Reading an antibody interface on a glutaredoxin

The surface covered here belongs to a glutaredoxin from Myxococcota. It takes in the last helix, both ends of the chain, the edge of an earlier helix, and two strands with the loop between them. The binder is an antibody Fv, and its heavy and light chains are each numbered sequentially, not by an antibody convention. Every structure and every verdict on binding comes from computation, with nothing measured.

Target sequence: MKLALYKYDTCGYCARVLRTIRSMGLEDRIELRDVLRDPARREELFEARGRGTVPVLRIEDDAGAVRWMGESRDIVTWLETTFG

Starting binder: VH: EVQLVQSGAEVKKPGESLKISCQAFGYTFTDYRIEWIRQMPGQGLEWIGLIRTWKGKINYNENFKGQATLSADKSSSTAYLQWSSLKASDTAMYFCARLGLETGGPGAFAYWGQGTMVTVSS VL: DVVMTQTPLSLPVTPGEPASISCTSGQSLVRSDGNNYLHWYLQKPGQSPKLLIYKASNRASGVPDRFSGSGSGTDFTLKISRVEAEDVGVYFCSQQVKPPYTFGQGTKLEIK

At the start, the heavy chain meets target M1, R29, the strands around D62, and the terminal F83 and G84. Light CDR-L1 lies along the helix from target D74 to T81. Each round is compared with the baseline, the best design so far.

When heavy R52F is introduced in round 1, predicted binding improves. In CDR-H2, the arginine hydrogen bonds to the backbone of target F83 and G84, whereas the phenylalanine packs along T81 through G84. A nonpolar group may suit this spot, though the pose also shifts, bringing heavy W54 against target L26. The mutation joins the baseline.

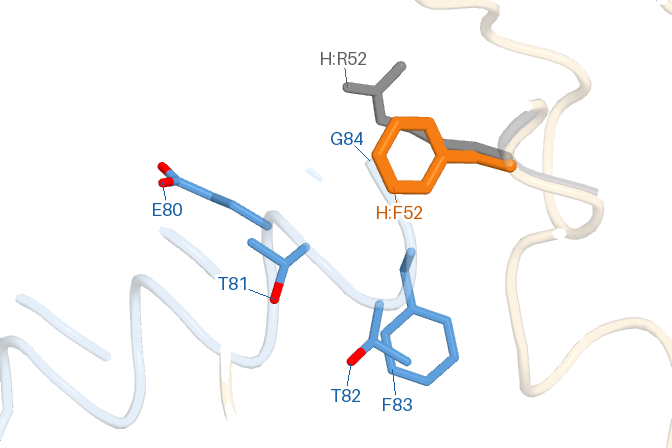
Heavy R52F beside target E80 to G84, with the old binder laid onto the new pose, the old side chain gray, the new one orange and the target blue. The close-ups each come from a single predicted structure, whose polar contacts are dashed; the text follows the consensus of the predictions, so the two can differ.

My guess for round 2 is that heavy Y27F with T30P leaves binding about the same. In CDR-H1, either ring at 27 only grazes target D62. The proline gives up the threonine's backbone hydrogen bond to target R29, which appears dispensable here. The baseline stays.

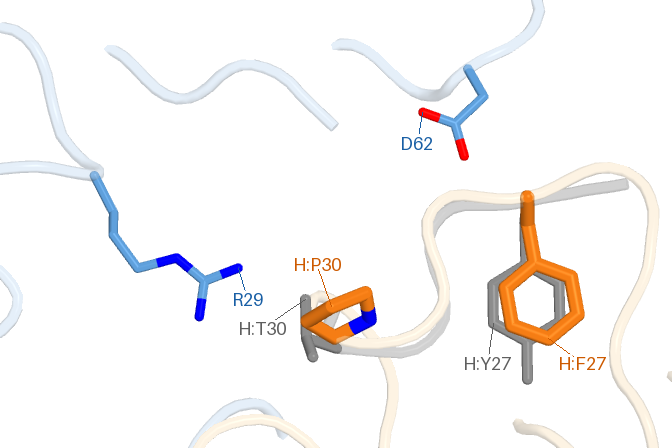
Heavy Y27F and T30P with target R29 and D62.

In round 3, heavy D31P with G105R is expected to weaken the complex greatly. The aspartate forms a salt bridge with target R29, packs on M1 and hydrogen bonds to its backbone, while the CDR-H3 glycine skims target R67, W78 and T81. The mutant has no reliable pose. Lost charge pairing and added bulk are both plausible causes, and the pair is dropped.

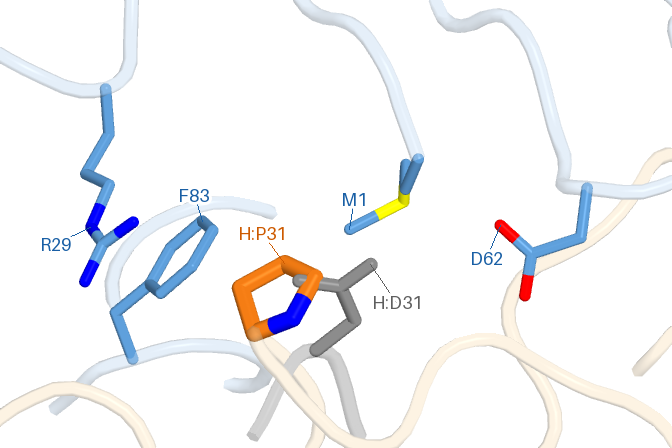
Heavy D31P with target M1, R29, D62 and F83.

Swapping in heavy G104L in round 4 should leave an about equally good binder. The glycine brushes target R67 and W78, and the leucine reaches M69. This extra nonpolar contact brings no evident gain, so it is not kept.

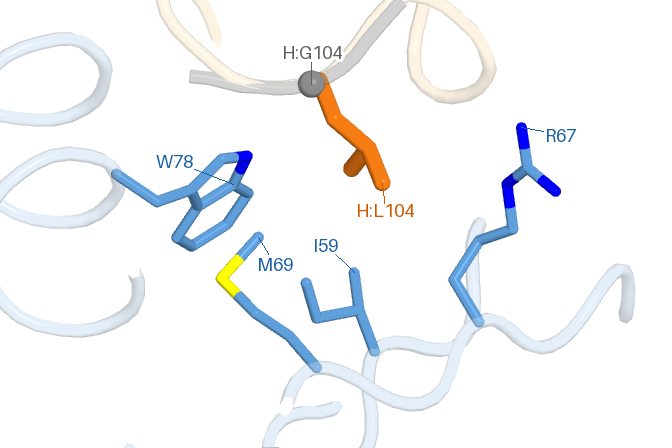
Heavy G104L with target I59, R67, M69 and W78.

Round 5 tries light R31Q: probably a wash. In this baseline the arginine only just reaches target T77, so there seems little to lose. The glutamine makes no lasting contact, and neighboring light S32 settles against target R73. The arginine stays.

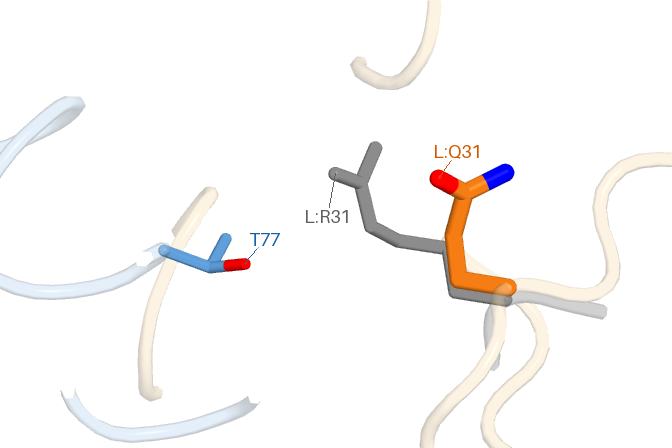
Light R31Q near target T77.

In round 6, heavy F52L with E102L is predicted to be favorable. Leucine 52 gives up the ring's packing and just grazes target F83 and G84. In CDR-H3, glutamate 102 hardly meets target R67, but leucine packs across I59, D61, A65, V66 and R67. These strands plausibly welcome a nonpolar side chain, yet the pose shifts too, and neither mutation can be credited alone. Both carry forward.

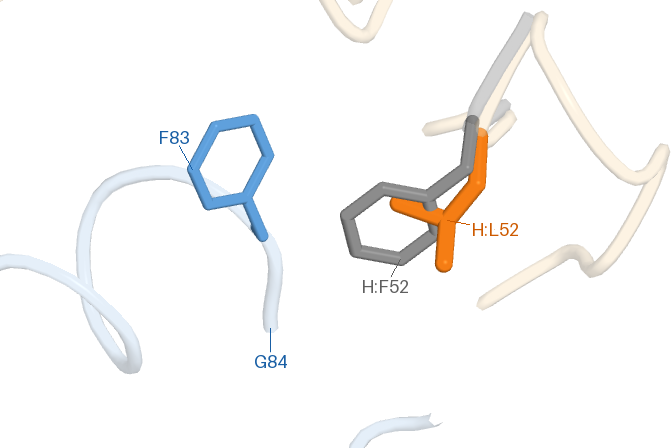
Heavy F52L near target F83 and G84, with the old binder laid onto the new pose.

When heavy L99M and L102V enter in round 7, modelled binding falls sharply. Methionine 99, like leucine, only skims target T81 and T82. The shorter valine keeps most of the strand contacts but loses target V66. Reach may matter at 102, although so small a change does not fully explain the fall and the methionine could contribute. Both are discarded.

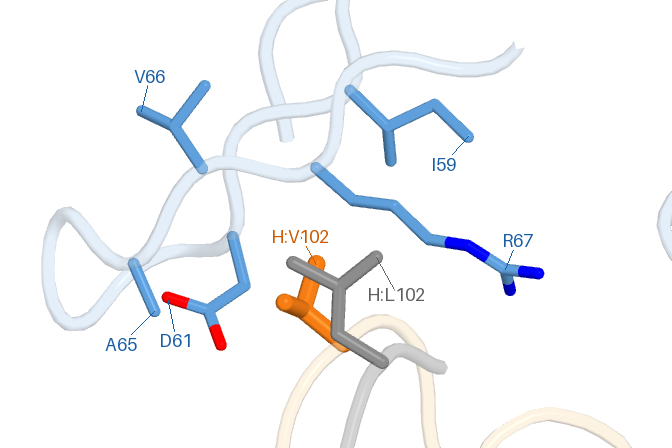
Heavy L102V with target I59, D61, A65, V66 and R67.

For round 8, my guess is that light R31N weakens binding severely. The arginine now packs on target T77 and T81, and with asparagine no dependable pose emerges. Glutamine was tolerated on an earlier baseline, where this position did little. Asparagine may be too short, or the shifted pose may rely more on this contact. The baseline holds.

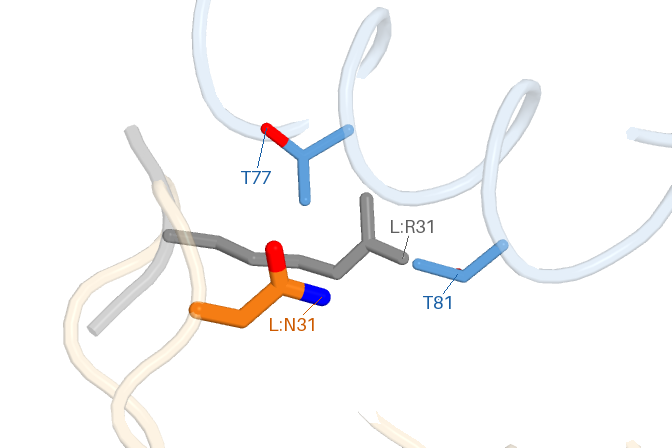
Light R31N with target T77 and T81.

Round 9 brings heavy D31Y, which is expected to weaken the complex greatly. The aspartate's links to target M1 and R29 give way to an uncertain pose. This time the mutation stands alone, so a small acid beside R29 seems valuable despite the like charge of nearby target D62. The aspartate stays.

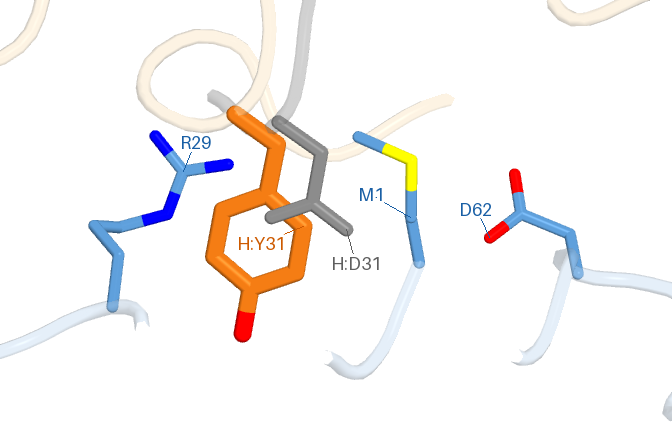
Heavy D31Y with target M1, R29 and D62.

Swapping in heavy L102I in round 10 should give a binder of much the same strength. Isoleucine covers the same strand residues as leucine, including target V66. That fits a need for enough nonpolar bulk, with some freedom in branching. Leucine remains.

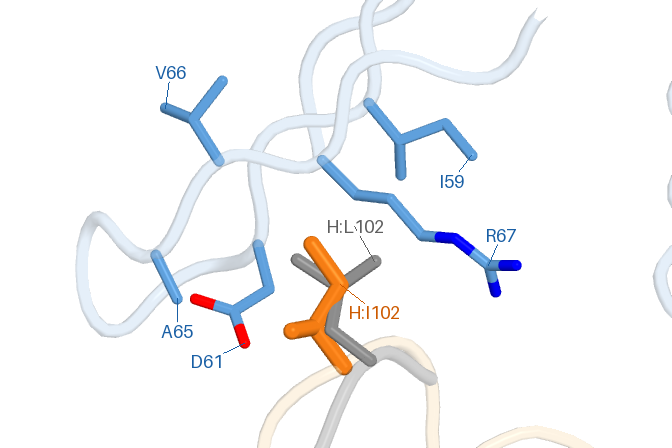
Heavy L102I with target I59, D61, A65, V66 and R67.

Round 11 pairs heavy F109L with light P99K: a probable large improvement. Neither residue at heavy 109 holds a contact with the target. In CDR-L3, the proline has none either, but lysine hydrogen bonds to the backbone of target G84. A positive group may suit the chain's acidic terminus, while the leucine could act indirectly through CDR-H3. Their shares are unknown, and both join the baseline.

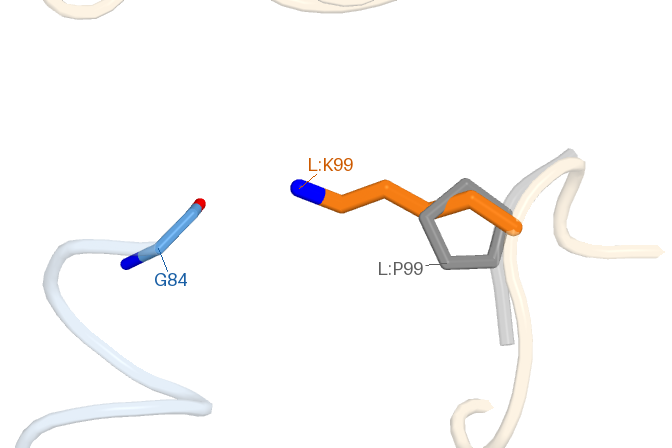
Light P99K near target G84.

In round 12, heavy D31Q with light Y37S is predicted to be strongly unfavorable. Glutamine lacks the charge that pairs with target R29, and serine lacks the ring that rests on target T77 and T81. No convincing pose remains. Either loss might suffice, and neither mutation is kept.

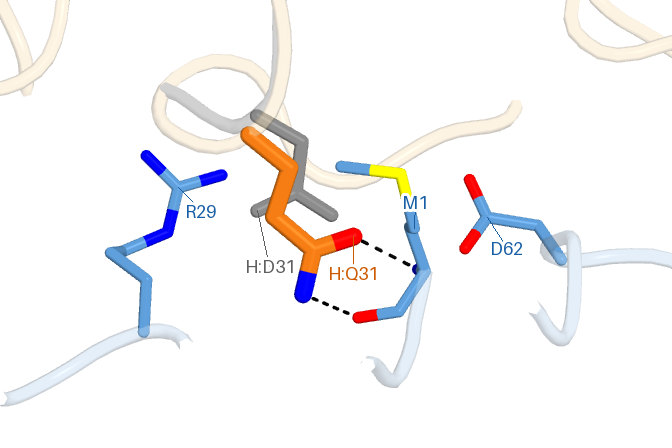
Heavy D31Q with target M1, R29 and D62.

When heavy L99Y is introduced in round 13, predicted binding drops steeply. Where leucine grazes target T81 and T82, tyrosine packs on T82 and hydrogen bonds to its backbone. Meanwhile heavy T30 loses its bond to target R29, and light K99 its bond to G84. Perhaps the ring disturbs the surrounding fit: a residue can gain contacts while the design suffers. It is dropped.

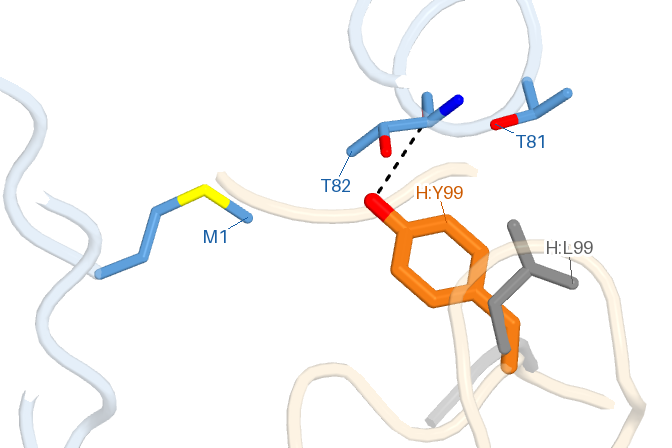
Heavy L99Y with target M1, T81 and T82.

My guess in round 14 is that heavy R33N with K55T weakens binding. The arginine hydrogen bonds to the backbone of target T81 and G84, whereas asparagine bonds to that of T82. Threonine loses the lysine's bond to the backbone of target M24. Long, positive side chains may better serve the free carbonyls at these helix ends, though the two effects cannot be separated. The baseline stands.

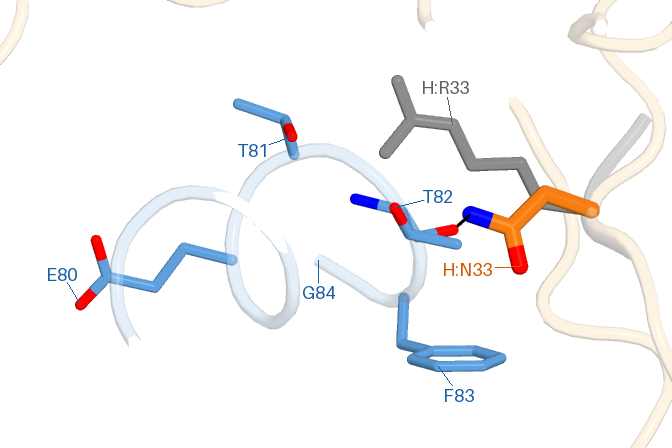
Heavy R33N with target E80 to G84.

In round 15, heavy Y27V with L50A is expected to weaken the complex. Valine grazes target D62 as tyrosine does, alanine loses a slight touch on G84, and light K99 loses its bond there. These changes explain little, so the smaller residues may support the loops less well. Both are set aside.

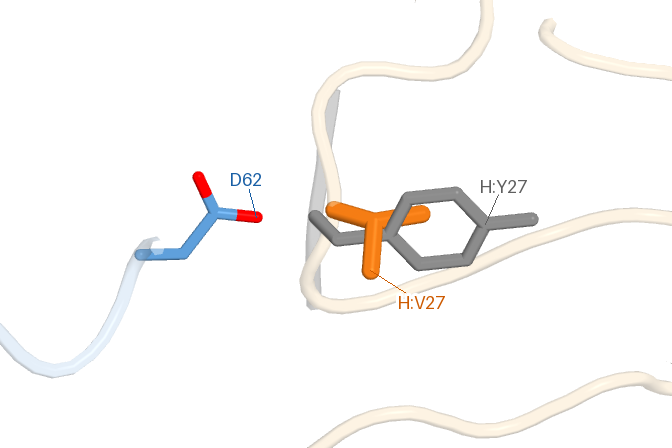
Heavy Y27V near target D62.

Swapping in light D33H and Y37L in round 16 should leave a weaker binder. Histidine removes the like-charge pairing with target D74 and packs on R73 and D74, losing T77. Leucine gives up the tyrosine's packing on target T77 and T81. Light R31 gains a salt bridge to target E80 but leaves T81. Thinner coverage of the helix may be the cost, and the baseline is unchanged.

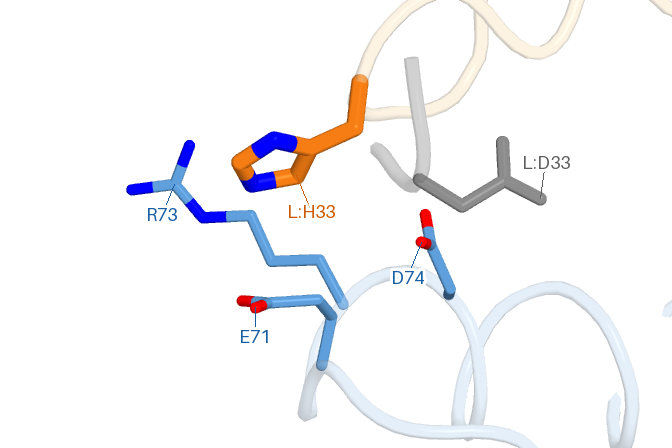
Light D33H with target E71, R73 and D74, the old binder laid onto the new pose.

Round 17 takes light Y37L alone: a probable large impairment. Again leucine only brushes target T81, and light R31 trades T81 for E80. The broad ring therefore seems important against the threonines, and the milder loss in round 16 suggests that histidine partly compensated. The tyrosine stays.

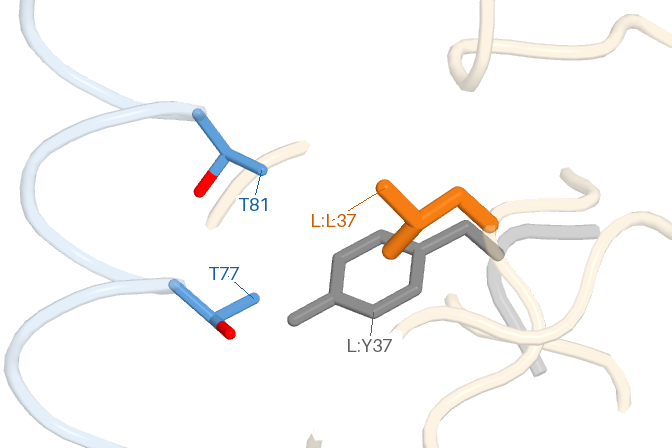
Light Y37L with target T77 and T81.

In round 18, heavy Y32L is predicted to be favorable. The tyrosine packs on target M1, while leucine lightly touches R29, T82 and F83. Heavy T28 regains hydrogen bonds to target D62, so the smaller residue may let CDR-H1 seat better. Light K99 loses its bond to target G84, which suggests that this bond is not essential. The mutation is kept.

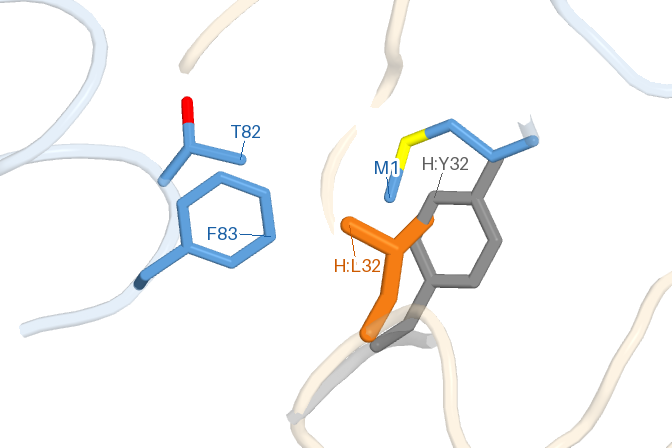
Heavy Y32L with target M1, T82 and F83.

That last baseline is the best design overall, carrying heavy Y32L, R52L, E102L and F109L with light P99K. Its modelled interface is confident, and its predicted binding is far better than at the start.

Final binder: VH: EVQLVQSGAEVKKPGESLKISCQAFGYTFTDLRIEWIRQMPGQGLEWIGLILTWKGKINYNENFKGQATLSADKSSSTAYLQWSSLKASDTAMYFCARLGLLTGGPGALAYWGQGTMVTVSS VL: DVVMTQTPLSLPVTPGEPASISCTSGQSLVRSDGNNYLHWYLQKPGQSPKLLIYKASNRASGVPDRFSGSGSGTDFTLKISRVEAEDVGVYFCSQQVKKPYTFGQGTKLEIK

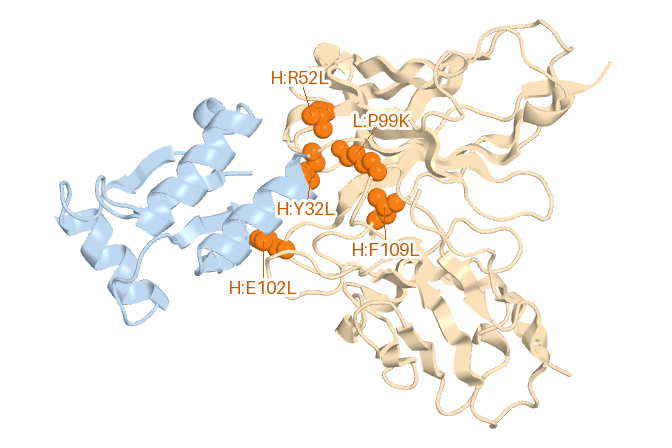
The final complex, with the target pale blue, the binder pale orange and side chains that differ from the start as orange spheres.

For this target, the predictions favor a small acid at heavy 31 against target M1 and R29, and leucine or isoleucine at heavy 102 across the strands. Along the last helix they favor tyrosine at light 37 and a long side chain at light 31, both resting on target T77 and T81. Heavy R33 bonds to the backbone at that helix's end, and heavy W54 and L101 supply packing that was never varied. Leucine is favored at heavy 32 and 99. The pairings of heavy L52 with L102, and heavy L109 with light K99, are best kept together.

The predictions argue against replacing heavy D31, putting a large ring at heavy 99, or trading light Y37 or R31 for a short side chain. They also discourage judging a mutation by its new contacts alone, since the fit of the neighboring loops seems to matter as well.